Fitting a nanobody to a CofH/MqnC-like domain

How does a binder grip a surface that is partly greasy and partly polar? This site, on a bacterial CofH/MqnC-like C-terminal domain-containing protein, combines hydrophobic helix side chains, strands and glycine-rich loops. A binder must cover the nonpolar parts without leaving buried polar groups unpaired.

Target sequence: MPGGGAEILVDRVRSQLSRYKVDADGWLEVCRTWHKMGGRGSATMMFGHIETPADRIEHLRRLRELQDETGGFTAFICWTFQPAHTELAHLRKVGSFEYLKTLAVARLFLDNFPNIQASWVTQGPRVGLLALRFGANDLGSLMIEENVVAAAGTSFRMSERQMRRTIEQAGYVPKRRNVFYELLE

Starting nanobody: QVQLQESGGGTVQPGGSLKLSCSAAPELFLMLMTVGWFRQAPGQEREFVAGILLQPPAPYYADSVKGRFTISRDNAMNAVYLQMNSVKAEDTAVYYCAATAEFIFSTEEEDYDYWGQGTQVTVSS

Predicted starting complex, target first:
């Protein structure tokens, strides 16, 4: 369960998921230290599990406050919990409309984040494309492989050519970037 | 000091198996989003082998190793593994663990911020 995204910065929820070694304050302090050392990185929110919409807002609030202080987050990615093959398999899977609404709220709440990345890995290419209308400005890496989401119950593949075509069909101009969100074209 | 550490390198016979490990201090691992393995054979450019987005867990591979190598993470140990099966002479190389705090699927070494020192894998009869 642990990873770089905090996943959800509400300790009531973190304790119920029982796999986090660091509480929300601890995770944010690691990020603060990282940013002060010149480090940069993404922030994520995993949602559609045992959290409430209010928990999502608290998560965004905590991220916004740190971003105001350090500016070290390059992008925000929200992604839906995949309950299949987990201890929480009884939970209903969150739909695409709730994903798009959550992304739009995040764009508005995190206006100090330069980038909002669509999570098409968990949502698929059509919903990922639609996310550009809801506040995303990045579709992520071109290196999506088969079985990327197989462990989470879905699988999507997209080459750079397909990604460029998808972006163009939505009426946008595709550009390559590095991990620091610097355009290469 | 923040550093990635590889282990598990060594000599293996063709067709055999070897498991490489990449670990980091818990504080660094909390920030990592993507971990990858690269390799460099003598006289060759460094090339991508395999990568994994840590959460959600999502592995990806170079074509040359698909079906033979498996990348995985250990939730409890703050480690990423490269299981190398059915190894060939062409797999002989120094293997480097690399990582980034960015949510990205990348085969490009310039997209990875943190690197290990490398571990030698030698496939010989």
């Amino acid at each position: 369960m642990p990873g770089g995204g905090a996943e959800i910065l509400v300790d009531r929820v973190r304790s119920q998921l029982s796999r986090y070694k660091v509480d929300a304050d601890g995770w944010l302090e690691v990020c603060r230290t990282w940013h002060k050392m010149g480090g940069r990185g993404s922030a994520t929110m995993m949602f559609g599990h045992i959290e409430t919409p209010a928990d999502r807002i608290e998560h965004l609030r905590r991220l916004r406050e740190l971003q105001d202080e350090t500016g070290g987050f390059t992008a925000f990615i929200c992604w839906t919990f995949q309950p299949a093959h987990t201890e929480l398999a009884h939970l209903r899977k969150v739909g695409s409309f709730e994903y798009l609404k959550t992304l739009a709220v995040a764009r508005l709440f995190l206006d100090n984040f330069p980038n909002i990345q669509a999570s098409w890995v968990t949502q698929g290419p059509r919903v990922g494309l639609l996310a550009l209308r809801f506040g995303a400005n990045d579709l992520g890496s071109l290196m999506i492989e088969e079985n990327v989401v197989a462990a989470a119950g879905t699988s999507f593949r997209m080459s750079e050519r397909q990604m460029r075509r998808t972006i163009e069909q939505a009426g946008y101009v595709p550009k390559r970037r590095n991990v620091f969100y610097e355009l290469l074209e | 000091q923040v550093q990635l550490q590889e282990s598990g390198g060594g000599t293996v016979q063709p067709g055999g198996s070897l498991k490489l490990s990449c670990s980091a201090a818990p504080e660094l691992f909390l920030m990592l989003m993507t971990v990858g393995w690269f390799r460099q054979a003598p006289g060759q450019e460094r090339e991508f082998v395999a990568g994994i987005l840590l959460q959600p867990p999502a592995p990806y591979y170079a074509d040359s190793v698909k079906g033979r190598f498996t990348i995985s993470r250990d939730n409890a140990m703050n480690a990423v593994y490269l299981q190398m099966n059915s190894v060939k002479a062409e797999d002989t190389a120094v293997y480097y663990c690399a990582a980034t705090a960015e949510f990205i699927f990348s085969t490009e070494e310039e997209d990875y911020d943190y690197w290990g020192q490398g571990t030698q894998v030698t496939v010989s009869s």

Every structure and outcome here comes from computational prediction, and none from measurement. Numbering runs sequentially along each chain, not by an antibody scheme. Each round makes substitutions in the running best, initially the starting nanobody, and is judged against it.

1. Problem: In CDR1, M31 rests against V30, C31 and W34 of a target helix. Is predicted binding gained or reduced with M to L at position 31? Solution: Gained, and this becomes the running best. Leucine meets the same residues, while binder F105 loses touch with target V148. Perhaps a branched, less flexible side chain suits this greasy patch better.

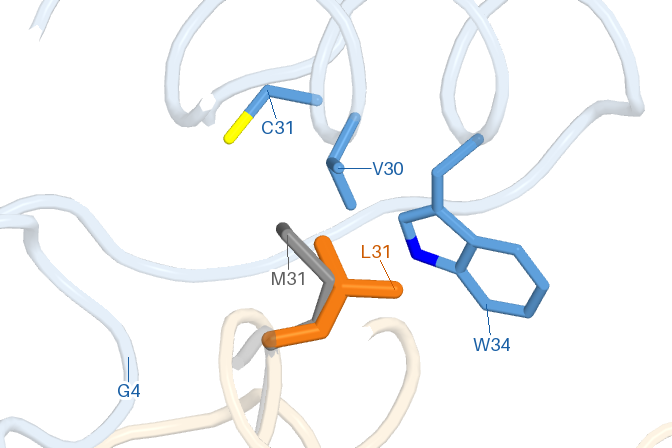
M to L at position 31 beside target V30, C31 and W34, with the old side chain gray, the new one orange and target residues blue. Each close-up shows one of several predicted models, with close polar atoms joined by dashes; the text goes by what most predictions agree on, which may be fewer bonds.

2. Problem: Binder L32 in CDR1 shares a backbone hydrogen bond with target G4, and S106 in CDR3 leans on target M143. Would you keep or drop a variant with L to Q at position 32 and S to V at position 106? Solution: Drop it; predicted binding suffers badly. No reliable pose emerges. A polar glutamine may unsettle CDR1, but we cannot separate the two substitutions.

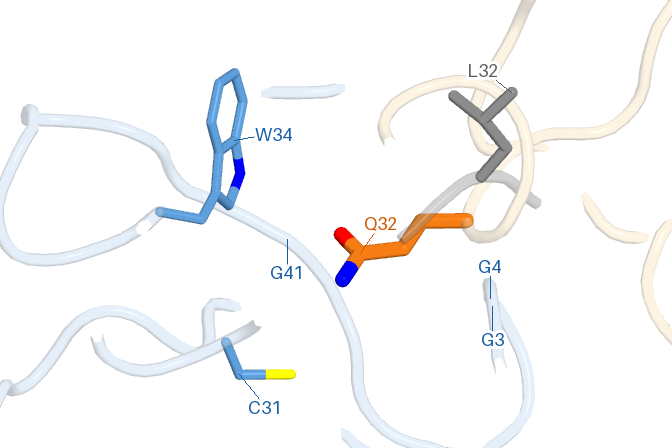
L to Q at position 32, with target G4, C31 and W34.

3. Problem: P56 in CDR2 lies against target W79. True or false: P to A at position 56 strengthens predicted binding. Solution: False; modelled binding gets weaker. Alanine only grazes target M1, W79 and A152. The pose shifts, binder Q55 swaps its hydrogen bond from target E7 to T44, and contacts with target G4 and T74 are lost. Proline probably both stiffens the loop and covers the tryptophan ring, so it stays.

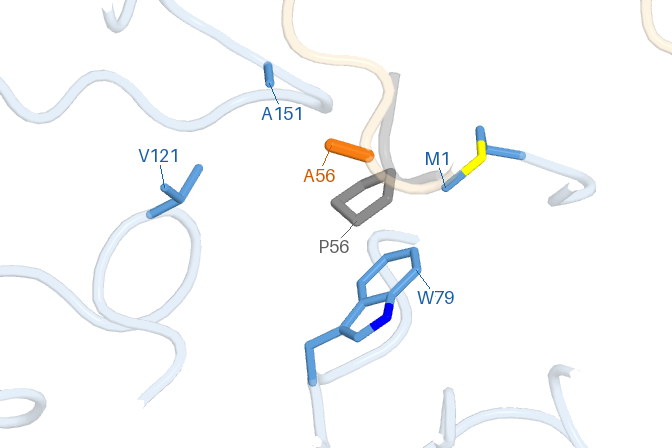
P to A at position 56, with target W79 and A151.

4. Problem: Neighbouring Q55 hydrogen-bonds to target E7 and presses against both E7 and W79. With Q to A at position 55, does the binder lose predicted affinity? Solution: No, it is about preserved, and the running best stands. Alanine hardly reaches either residue, and binder L30 loses its backbone bond to target G4. Glutamine's hydrogen bond may be worth little more than the bonds to water it replaces.

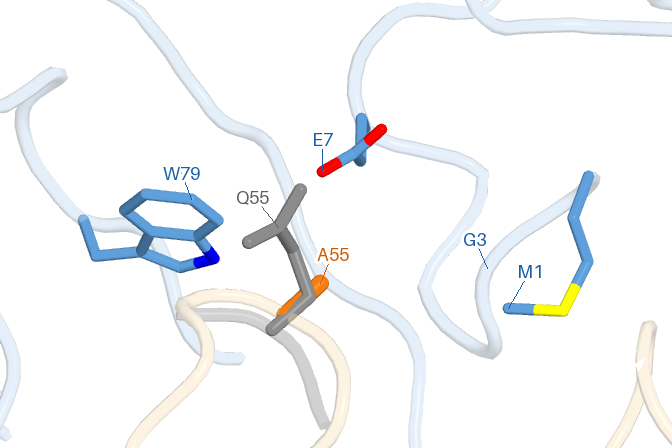
Q to A at position 55, with target E7 and W79.

5. Problem: In CDR3, T100 brushes target V179, and A101 pairs its backbone with target S42. State how T to D at position 100, with A to G at position 101, alters the interaction. Solution: The predicted interaction is greatly diminished, so both are discarded. The complex has no dependable pose. Aspartate may be a costly charge to bury, or glycine may loosen the backbone pairing.

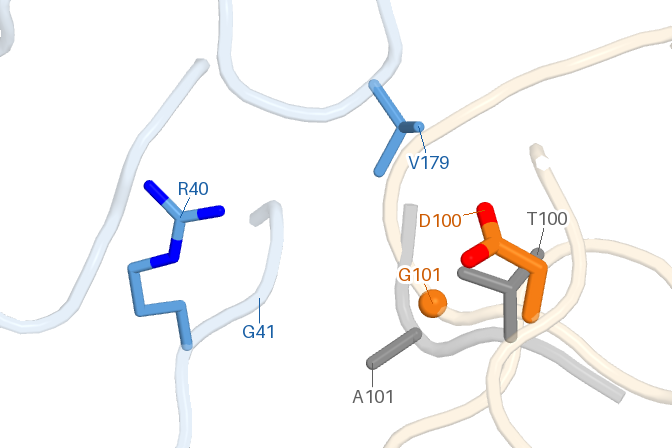
T to D at position 100 and A to G at position 101, with target R40, G41 and V179.

6. Problem: P59 in CDR2 skims target V148, and binder S106 sits against target M143. Is predicted binding gained or reduced with P to L at position 59 and S to R at position 106? Solution: Neither; it is about unchanged, and neither is kept. L59 makes a backbone hydrogen bond with target V149. R106 touches target S141 and bonds to the backbone of R177, but brings positive charge near target R176 and R177. Attraction and repulsion may cancel.

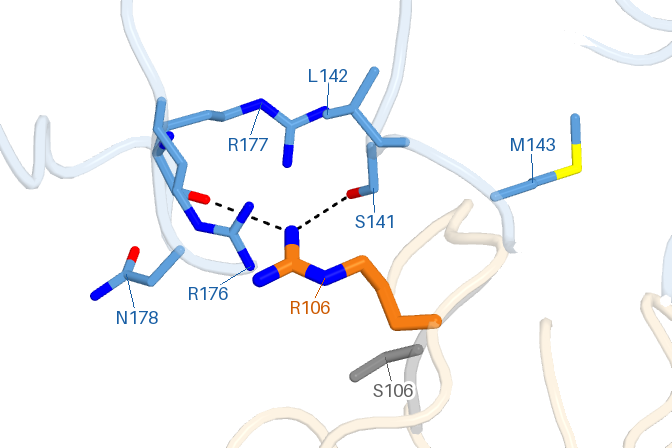
S to R at position 106, with target S141, M143, R176 and R177.

7. Problem: L30 in CDR1 nestles among target V22, W27 and V30, its backbone bonding to G4 and W27. Would you keep or drop the variant with L to R at position 30? Solution: Drop it; predicted binding falls steeply. No trustworthy pose is found. The likely reason is that these hydrophobic side chains offer arginine's charge no partner.

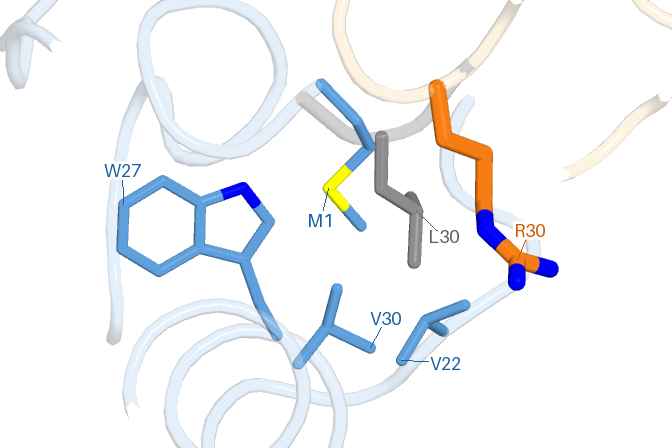
L to R at position 30, with target V22, W27 and V30.

8. Problem: In CDR3, S106 contacts target M143 and Y114 contacts target W34. True or false: S to L at position 106, with Y to S at position 114, strengthens predicted binding. Solution: False; it is essentially unchanged, and the running best remains. L106 settles against target V179, while S114 has no lasting partner. Either the tyrosine contributes little or the leucine makes up for it.

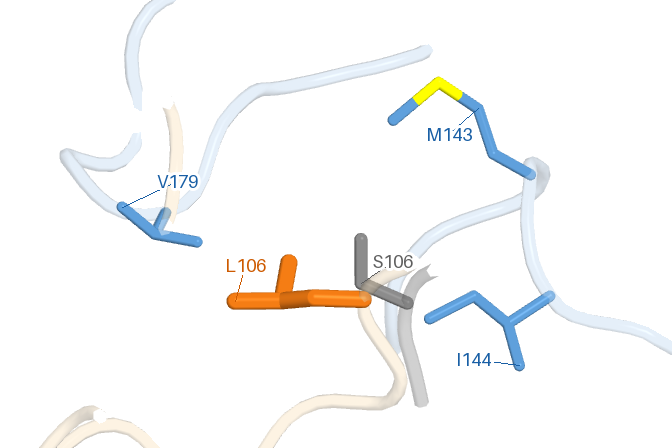
S to L at position 106, with target M143, I144 and V179.

9. Problem: P57 in CDR2 lightly touches target A150 and A151. With P to I at position 57, does the binder lose predicted affinity? Solution: No, it is about preserved, and proline stays. Isoleucine merely grazes target A151, while binder V2 picks up contact with target W34. Position 57 seems too peripheral for extra bulk to matter.

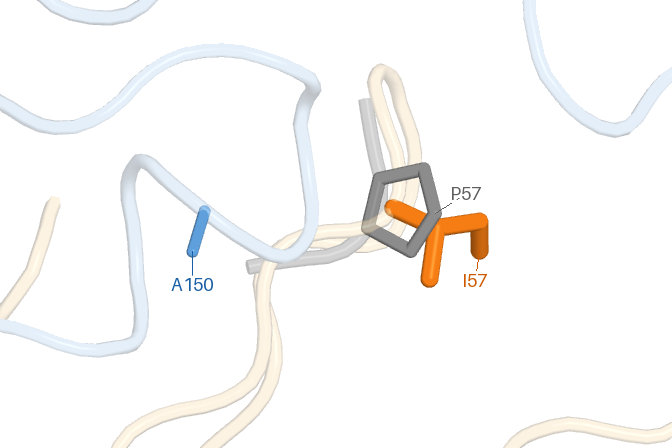
P to I at position 57, with target A150.

10. Problem: Binder L31 covers target V30, C31 and W34, and I104 in CDR3 meets target S141 and V179. State how L to P at position 31, with I to L at position 104, alters the interaction. Solution: The predicted interaction is sharply diminished, and both are dropped. P31 retains only target V30, and L104 only V179. Proline's short reach and constrained backbone are plausible causes, though the other substitution may contribute.

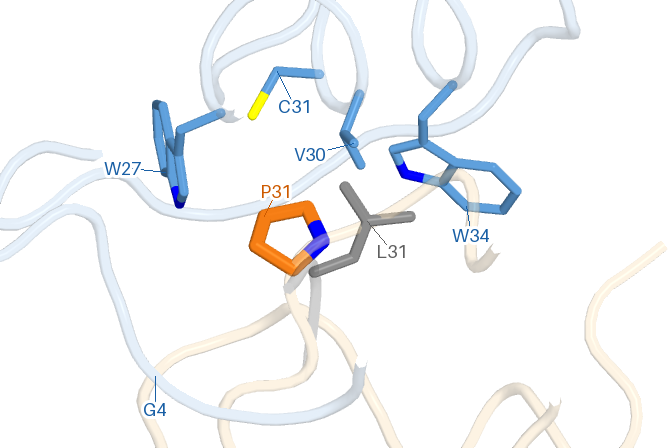
L to P at position 31, with target V30, C31 and W34.

11. Problem: Binder L32 bonds through its backbone to target G4, and D111 in CDR3 rests on target V179. Is predicted binding gained or reduced with L to M at position 32 and D to E at position 111? Solution: Neither; it is much the same, so nothing carries forward. Both new residues keep those contacts, though binder L30 loses its bond to target G4. Each substitution conserves the chemistry, which probably explains the tolerance.

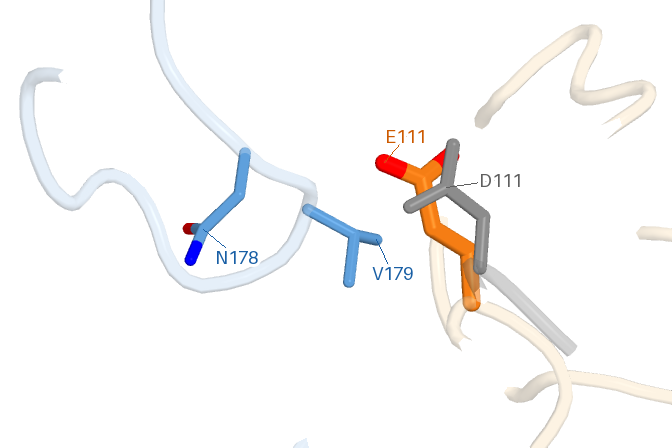
D to E at position 111, with target N178 and V179.

12. Problem: In CDR3, F105 lies against target V121 and M143, and Y114 against target W34. Would you keep or drop a variant with F to V at position 105 and Y to Q at position 114? Solution: Keep it; predicted binding improves, making this the running best. V105 contacts target I144 and bonds through its backbone to S141, while Q114 scarcely reaches W34. In the framework, K66 bonds to the backbone of target E146 and R73 meets target M1, although D63 nears the like charge of E146. Smaller valine may let the loop sit closer, but neither substitution earns the credit alone.

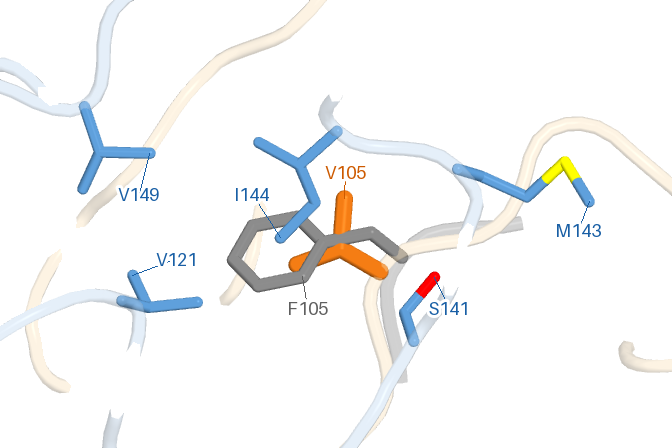
F to V at position 105, with target V121, S141, M143 and I144.

13. Problem: Binder T100 makes only glancing contact with target V179. True or false: T to W at position 100 strengthens predicted binding. Solution: False; modelled binding gets far weaker, so threonine stays. Tryptophan does press on V179, and binder A58 gains target V148, but binder M33 loses target T44. The large ring may distort the neighbouring loops. Together with round 5, this suggests a position that prefers something small and uncharged.

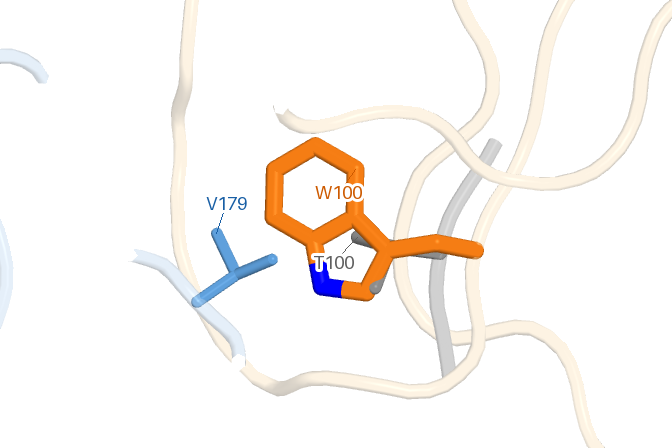
T to W at position 100, with target V179.

14. Problem: Binder P57 now just brushes target A151. With P to A at position 57, does the binder lose predicted affinity? Solution: No, it is about preserved, and the running best holds. Alanine brushes the same residue. Hydrogen bonds from binder L32 to target G4 and binder K66 to target E146 vanish without evident cost. Unlike its neighbour P56, this proline appears dispensable.

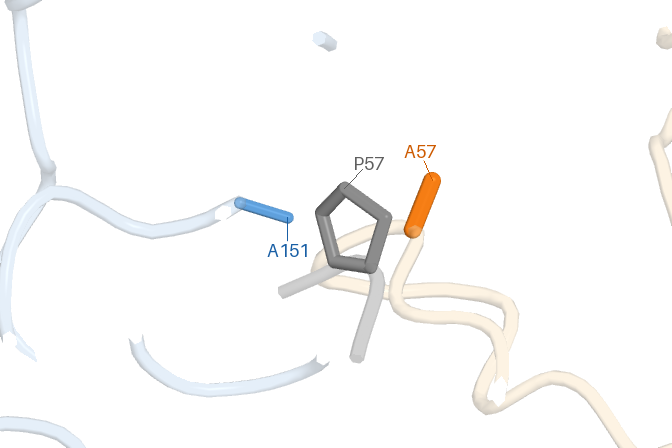
P to A at position 57, with target A151.

15. Problem: Binder L32 still meets target G4 backbone to backbone. State how L to I at position 32 alters the interaction. Solution: It leaves the predicted interaction essentially unaltered, and leucine stays. The bond survives, though framework contacts with target M1 and K21 lapse. Since methionine also fits, this position may simply need a hydrophobic side chain supporting the loop.

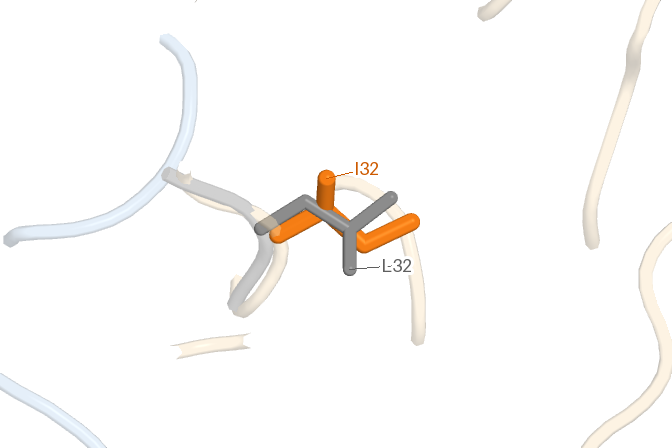
L to I at position 32, with no target residue near enough to draw.

16. Problem: In CDR3, E108 has no consistent target contact, and D113 grazes target F180. Is predicted binding gained or reduced with E to Y at position 108 and D to E at position 113? Solution: Neither; it is about unchanged, and neither is adopted. Y108 skims target R176 and E113 leans on F180, while framework contacts with target E146 and M1 fade. These exchanges at the rim probably count for little.

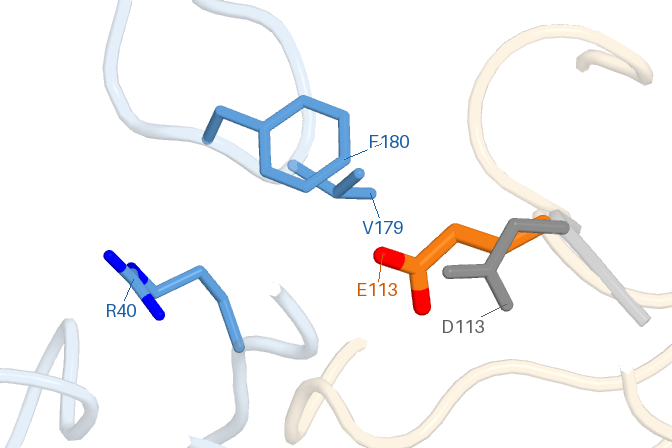
D to E at position 113, with target R40, V179 and F180.

The overall best comes from round 12 and carries M to L at position 31, F to V at position 105 and Y to Q at position 114. Its predicted binding is far better than the starting design's, with moderate confidence in the modelled interface.

Final nanobody: QVQLQESGGGTVQPGGSLKLSCSAAPELFLLLMTVGWFRQAPGQEREFVAGILLQPPAPYYADSVKGRFTISRDNAMNAVYLQMNSVKAEDTAVYYCAATAEFIVSTEEEDYDQWGQGTQVTVSS

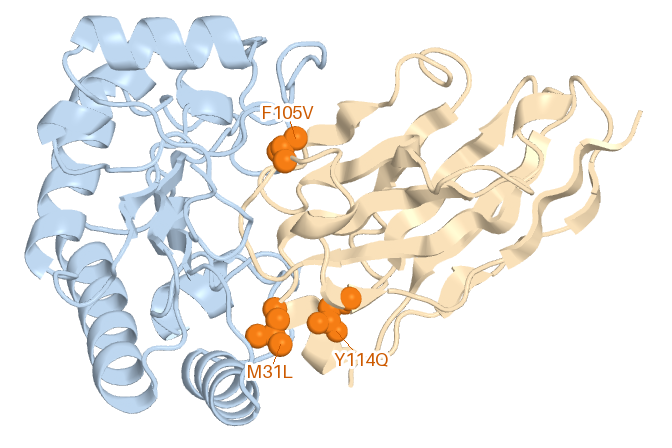
The whole final complex, with the target pale blue, the binder pale orange and side chains that differ from the start as orange spheres.

So what does this target want? The predictions favor hydrophobic side chains at binder positions 30 and 31, against target V22, V30, C31 and W34, with leucine preferred over methionine at 31. They favor a nonpolar residue at 32 and proline at 56, over target W79. In CDR3, binder A101, E102 and F103 hydrogen-bond around target S42, with F103 covering T44 and I77, though 102 and 103 are never varied. Valine at 105 and glutamine at 114 are favored as a pair, while 55 and 57 tolerate change. The predictions argue against arginine at 30, alanine at 56 and bulk at 100. Less certainly, because each comes with another substitution, they disfavor proline at 31, glutamine at 32, aspartate at 100 and glycine at 101.